The target is an HTH merR-type domain-containing protein from Bacillales.

Target sequence: MYRIGEIASLMDISKRTIDYYTQIGLLNPVRTDSNYRMYGEDCIKILEMVEHYKTLNMPLGEIKSSIKMINSNNEIDQAKVEKHCEQIGVLMEHLKEEIKVIEPILQKLSHHEKEMLVNKLSLQGVTLAQTLLLLFD

Starting binder: NRRREREERRREMRRLMRELRRELLEAIRELIEAREELRGSGSSSRRERDETILKILDLLIKIIDISKKMLDVIRQQ

Predicted complex (target, then binder):
Amino acid sequence: MYRIGEIASLMDISKRTIDYYTQIGLLNPVRTDSNYRMYGEDCIKILEMVEHYKTLNMPLGEIKSSIKMINSNNEIDQAKVEKHCEQIGVLMEHLKEEIKVIEPILQKLSHHEKEMLVNKLSLQGVTLAQTLLLLFD
Amino acid sequence: NRRREREERRREMRRLMRELRRELLEAIRELIEAREELRGSGSSSRRERDETILKILDLLIKIIDISKKMLDVIRQQ
Repeated sequence: MYRIGEIASLMDISKRTIDYYTQIGLLNPVRTDSNYRMYGEDCIKILEMVEHYKTLNMPLGEIKSSIKMINSNNEIDQAKVEKHCEQIGVLMEHLKEEIKVIEPILQKLSHHEKEMLVNKLSLQGVTLAQTLLLLFD
Repeated sequence: NRRREREERRREMRRLMRELRRELLEAIRELIEAREELRGSGSSSRRERDETILKILDLLIKIIDISKKMLDVIRQQ
């Protein structure tokens, strides 16, 4: 467990940025009786994912949505790891099928439509792959 | 001996998992580079931009296929 200054120093991220991520619900610290924020290992993993998504030039709102989707799946007891693997596998298969449907019509799309579609698919695919890497490290 | 066969199989699975993780991380890195190329291609021809888009889609399929293989290995334990 880390105070805000400690996790900021550990991750080389400003306290202002950590505070902002907390305000928007991206990080969920535990509060002490004295109302201090304490950040755990789950917050470190979230910050690592945020850094990775930033390299994809993803807007912060999309980053939050991706992590929120992952966290919804992770509110269940970790003893249900096999169930999460099935869900990830099903989502990966649906994404692959979506790509295969789109490929033959790609030439009919405008450049803007192609770019938007590719960005959406990249976000979904990388988010699911990153979830797998983090869950089974 | 059954014990040796089980131990060898576990070692093979760990080796396979390490290789799959390496391949996945490399494919993700290649995807990031291709997306940066697409964003920086304002003066590129339509053909060049379309080729980059197809490359990104192929990399996504590769990422998905590697991820499913990793899931299969996890299930076999």

All structures and binding effects here are computed estimates that would need confirming by experiment.

## Round 1: positions 25, 38 and 50

Carrying leucine 25 to proline, leucine 38 to tyrosine and aspartate 50 to serine, the binder was predicted to bind far worse than the starting design. Its Tyr38 settled against the target's Glu115, but Ser50 gave up the salt bridge to target Lys114. Proline probably also strained the first helix.

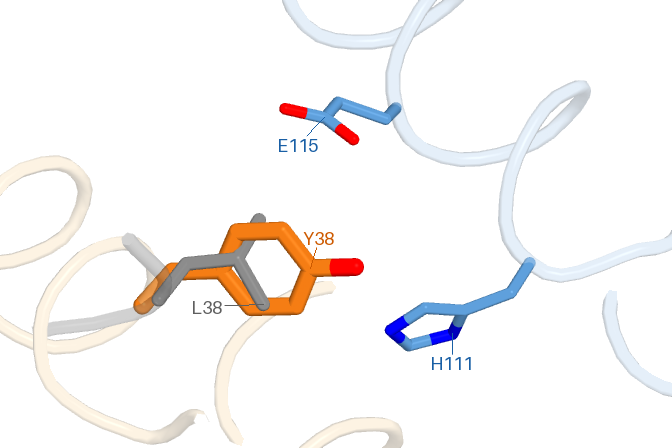
Leucine 38 to tyrosine near target His111 and Glu115, with the old side chain gray, the new one orange and target residues blue. Throughout, dashed lines are the polar contacts of just the one model drawn; the discussion ignores those that don't recur across predictions.

## Round 2: positions 28, 50 and 53

According to the model, isoleucine 28 to threonine, aspartate 50 to arginine and isoleucine 53 to valine likely diminished binding greatly. No reliable pose emerged. The isoleucines had touched the target's His52, Leu106 and Val118, and arginine would put a positive charge beside its Lys114.

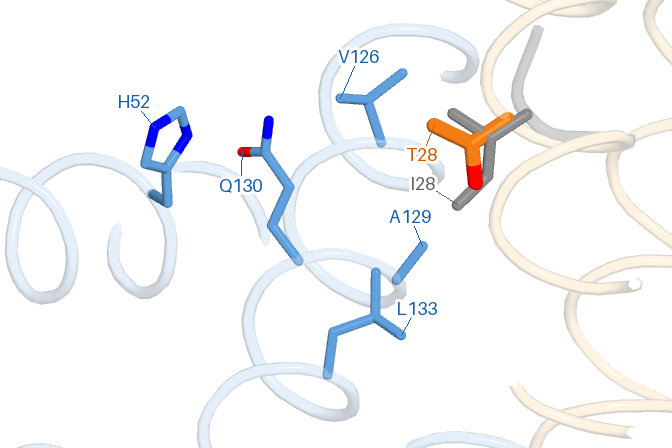
Isoleucine 28 to threonine, with target His52, Val126 and Leu133.

## Round 3: positions 35, 64 and 71

Under arginine 35 to methionine, isoleucine 64 to valine and leucine 71 to phenylalanine, predicted affinity fell steeply. The binder could not be placed with confidence. Methionine cannot reproduce the arginine's hydrogen bonds to target Leu56 and Asn119, and phenylalanine may have crowded target Cys85 and Leu132.

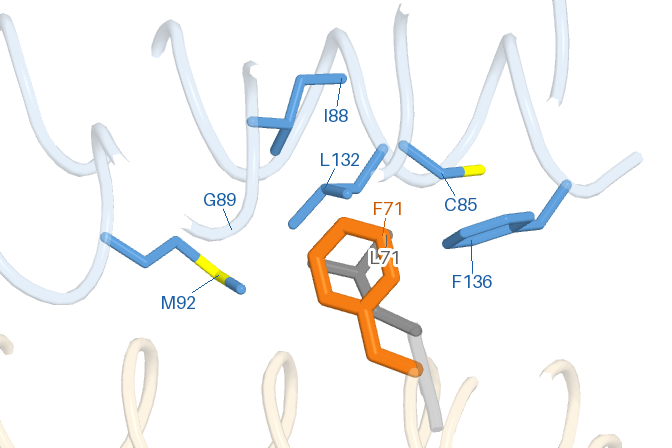
Leucine 71 to phenylalanine, with target Cys85, Ile88 and Leu132.

## Round 4: positions 32, 60 and 65

With isoleucine 32 to phenylalanine, leucine 60 to glycine and aspartate 65 to tyrosine, predicted binding was severely impaired. The pose was again uncertain. Glycine removed a side chain nestled against the target's Ile99 and Leu121, and tyrosine could not keep the salt bridge to its Lys96.

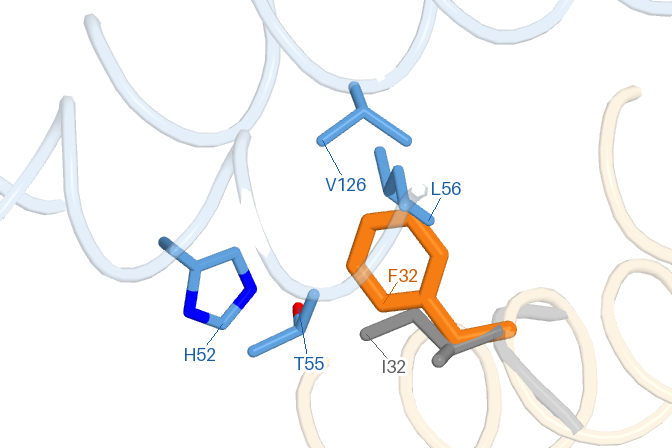
Isoleucine 32 to phenylalanine, overlaid on the earlier pose, with target Thr55 and Leu56.

## Round 5: positions 28, 35 and 71

The model suggested that isoleucine 28 to alanine, arginine 35 to asparagine and leucine 71 to lysine weakened binding drastically. It found no trustworthy pose. Lysine would bring a charge against the target's nonpolar Ile88 and Leu132, while the other replacements shortened contacting side chains.

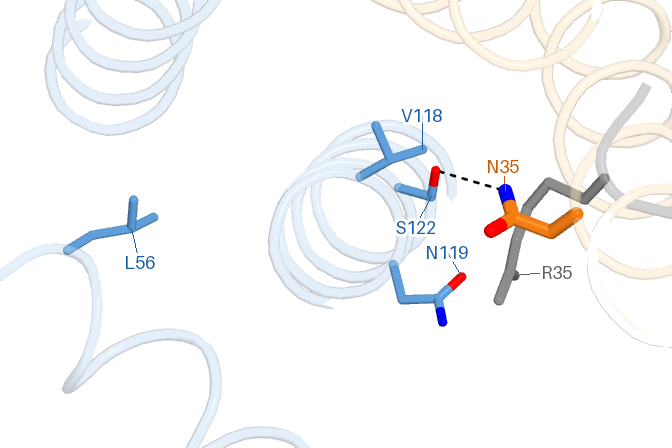
Arginine 35 to asparagine, with target Leu56, Asn119 and Ser122.

## Round 6: positions 21 and 49

Under arginine 21 to lysine and arginine 49 to glutamine, predicted affinity rose. The binder's Lys21 kept the contact with target Leu133 and reached Phe136, hydrogen bonding to its backbone. Gln49 added a hydrogen bond to target His111. Either bond may have helped, and this became the best design so far.

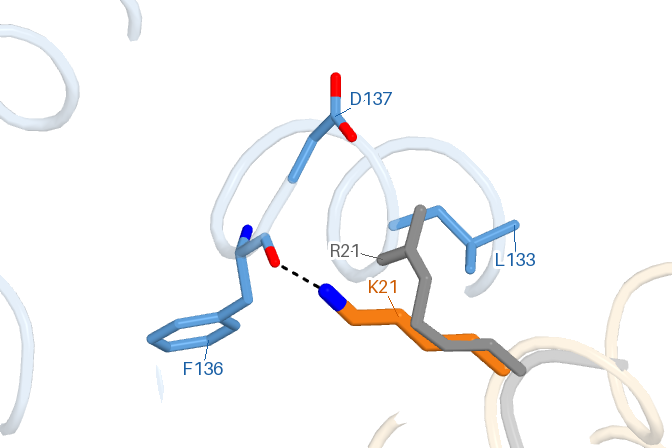
Arginine 21 to lysine, with target Leu133, Phe136 and Asp137.

## Round 7: positions 57, 64 and 68

Carrying leucine 57 to alanine, isoleucine 64 to valine and lysine 68 to leucine, the binder was about unchanged in predicted binding. Its Ala57 only grazed target Ile99, while Val64 kept the isoleucine's partners. Leu68 traded a salt bridge with target Glu93 for packing against Met92, perhaps offsetting the loss. The mutations were not kept.

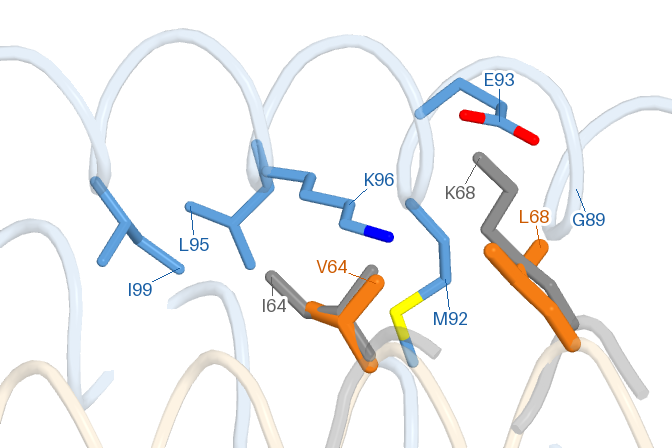
Isoleucine 64 to valine and lysine 68 to leucine, with target Met92, Glu93 and Lys96.

## Round 8: positions 35 and 50

By the model's account, arginine 35 to leucine and aspartate 50 to asparagine likely reduced binding sharply. The binder's Leu35 still touched target Ser122 but lost the hydrogen bond to Asn119. Asn50 offered target Lys114 only a hydrogen bond in place of a salt bridge.

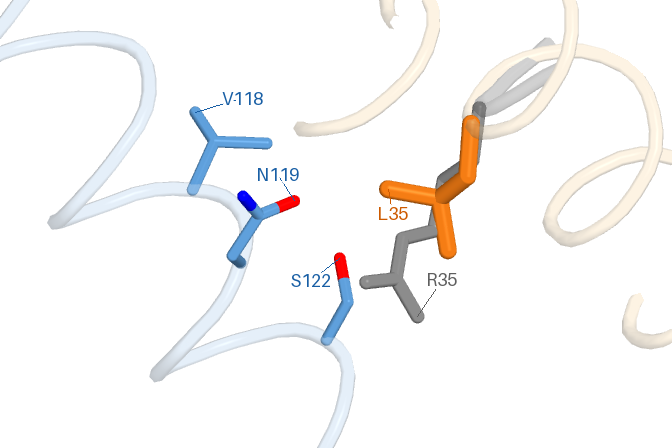
Arginine 35 to leucine, with target Val118, Asn119 and Ser122.

## Round 9: positions 49, 57 and 58

Under glutamine 49 to tyrosine, leucine 57 to lysine and aspartate 58 to methionine, computed affinity dropped a long way. The binder's Lys57 gained a salt bridge to target Glu103, but its charge lay near Ile99 and Ile102, which was possibly costly. Tyr49 lost the hydrogen bond to target His111, and Met58 found no steady partner.

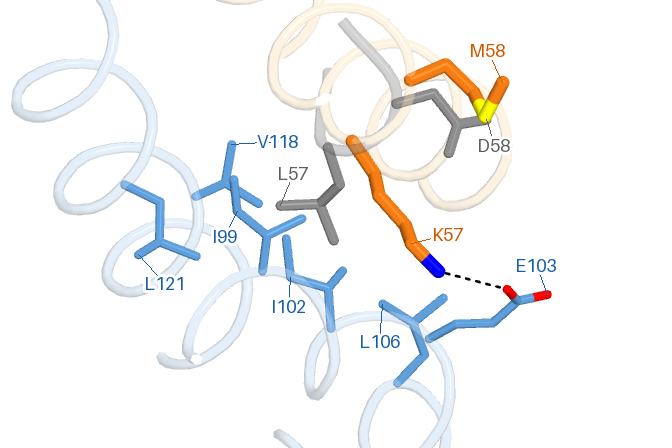
Leucine 57 to lysine and aspartate 58 to methionine, with target Ile99, Ile102 and Glu103.

## Round 10: positions 53, 61 and 74

With isoleucine 53 to alanine, isoleucine 61 to leucine and isoleucine 74 to phenylalanine, predicted binding improved. The binder's Ala53 retained only target Leu106, and Leu61 stayed against Ile99. Near the end of the second helix, Phe74 reached beyond target Phe136 to Val81 and Cys85. That broader nonpolar contact plausibly helped, though it was not tested alone. All three mutations were carried forward.

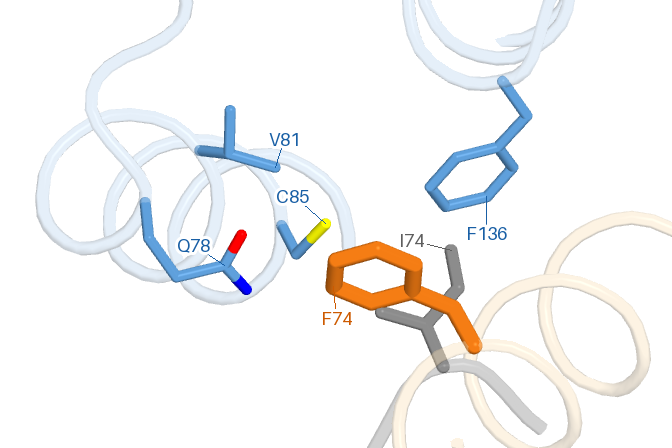
Isoleucine 74 to phenylalanine, with target Val81, Cys85 and Phe136.

## Round 11: positions 21, 64 and 74

The model indicated that lysine 21 to tyrosine, isoleucine 64 to histidine and phenylalanine 74 to tryptophan likely diminished binding. The binder's Tyr21 lost the backbone hydrogen bond to target Phe136. His64 bonded to target Glu93 but left Leu95, and the binder's Lys68 lost its salt bridge. Trp74 kept the phenylalanine's partners.

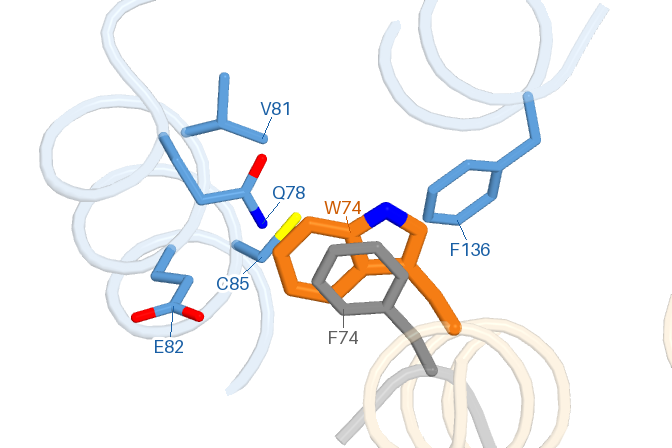
Phenylalanine 74 to tryptophan, with target Val81, Glu82, Cys85 and Phe136.

## Round 12: positions 38 and 71

Under leucine 38 to isoleucine and leucine 71 to isoleucine, predicted affinity hardly moved. The binder lost a backbone hydrogen bond to target His111 and a contact with Cys85, but both side chains kept their other partners, suggesting tolerance for similar shapes. Neither mutation was retained.

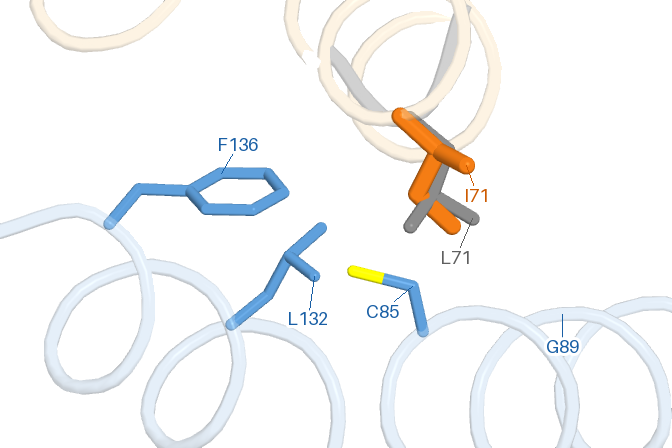
Leucine 71 to isoleucine, with target Cys85, Leu132 and Phe136.

## Round 13: positions 41, 70 and 74

Carrying serine 41 to leucine, methionine 70 to glutamine and phenylalanine 74 to tryptophan, the binder was predicted to match the best design so far, which stayed in place. Its loop lost a hydrogen bond to target His111, Gln70 still touched Phe136, and Trp74 added Glu82. Tryptophan thus seemed tolerable, pointing to the other mutations in round 11.

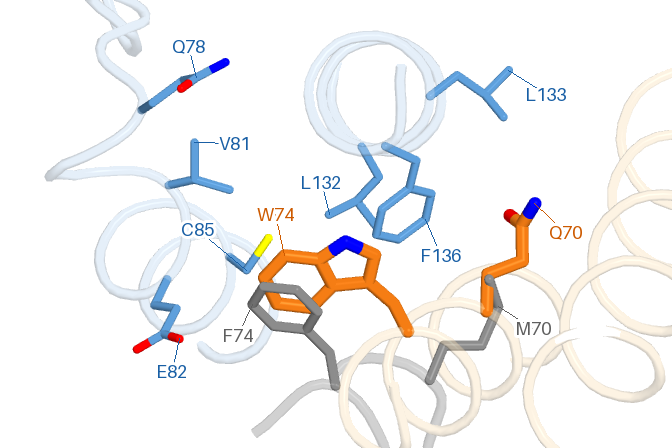
Phenylalanine 74 to tryptophan and methionine 70 to glutamine, with target Glu82, Cys85 and Phe136.

## Round 14: positions 39, 53 and 61

In the model, arginine 39 to alanine, alanine 53 to leucine and leucine 61 to glycine weakened binding. The binder's Ala39 and Gly61 lost touch with target Glu115 and Ile99, respectively, and glycine may have loosened the helix. Leu53 exchanged target Leu106 for Lys114 and Val118.

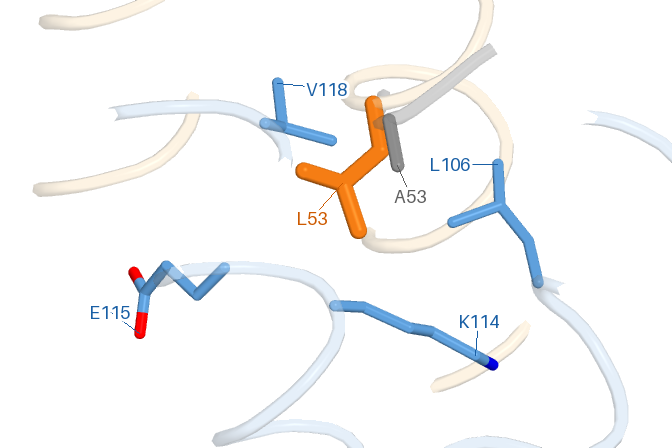
Alanine 53 to leucine, with target Leu106, Lys114 and Val118.

## Round 15: positions 60 and 68

Under leucine 60 to asparagine and lysine 68 to histidine, predicted affinity declined. The binder's Asn60 hydrogen bonded to target Ser122 but lost Leu121, probably a poor trade in so nonpolar a site. His68 replaced the salt bridge to target Glu93 with a hydrogen bond.

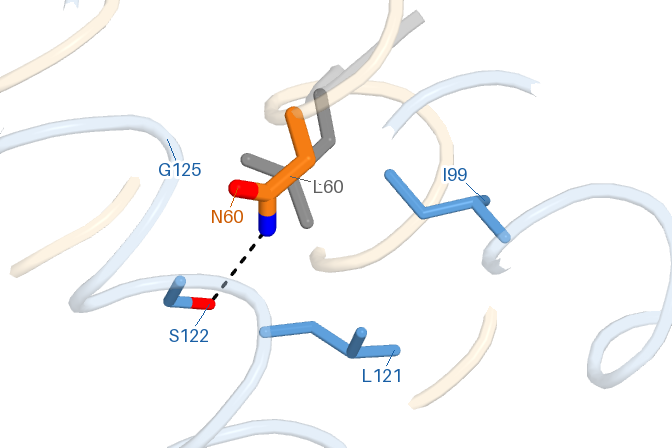
Leucine 60 to asparagine, with target Ile99, Leu121 and Ser122.

## Round 16: positions 35, 42 and 68

With arginine 35 to leucine, glycine 42 to glutamate and lysine 68 to phenylalanine, predicted binding improved, and all three were kept. The binder's Leu35 added target Val118, and Glu42 leaned on His111. Phe68 gave up its predecessor's salt bridge to lie across target Gly89, Met92 and Glu93, where glycine presumably leaves room for a ring. Leu35 had also appeared in round 8, so that loss more likely came from replacing the binder's Asp50, although the backgrounds differed.

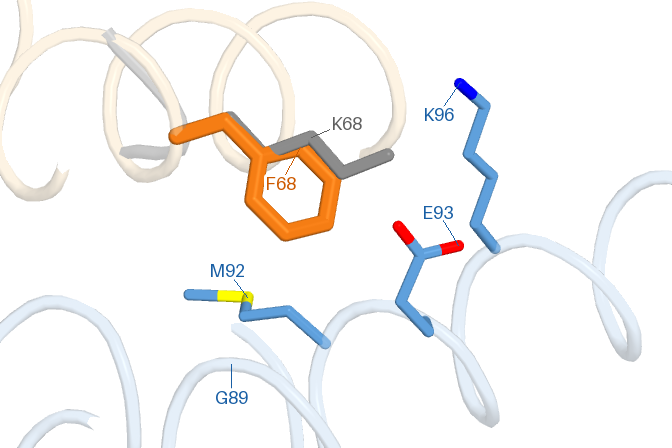
Lysine 68 to phenylalanine, with the old binder overlaid on the new pose, near target Gly89, Met92 and Glu93.

## What the target wants

Round 16 gave the best design overall, combining its mutations with those of rounds 6 and 10. It had a confidently modelled interface and was predicted to bind far better than the start.

Final binder: NRRREREERRREMRRLMRELKRELLEAIRELIEALEELRGSESSSRREQDETALKILDLLLKIIDISFKMLDVFRQQ

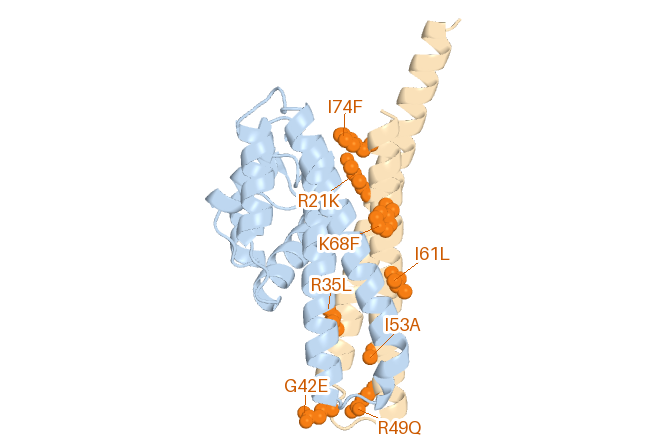
The final complex, with the target pale blue, the binder pale orange and side chains that differ from the start as orange spheres.

The predictions favor a nonpolar stripe along the binder's second helix. Leu57, Leu60, Leu61 and Ile64 covered the target's surface around Met92, Leu95, Ile99 and Leu121, with an aliphatic residue at binder position 71 against target Leu132. Aromatic rings suited binder positions 68 and 74, facing target Gly89 and Met92, and Val81, Cys85 and Phe136, respectively. Alanine sufficed at binder position 53. On the first helix, Leu24, Ile28 and Leu35 met target Leu133, Val126 and Val118.

At the edges, the predictions favor binder Lys21 at the backbone of target Phe136, and binder Asp50 paired with target Lys114. Every variant replacing that aspartate fared far worse. They argue against proline or glycine within the helices and polar or charged groups at binder positions 57, 60, 64 and 71. Because mutations always came in groups, each of these preferences remains an inference.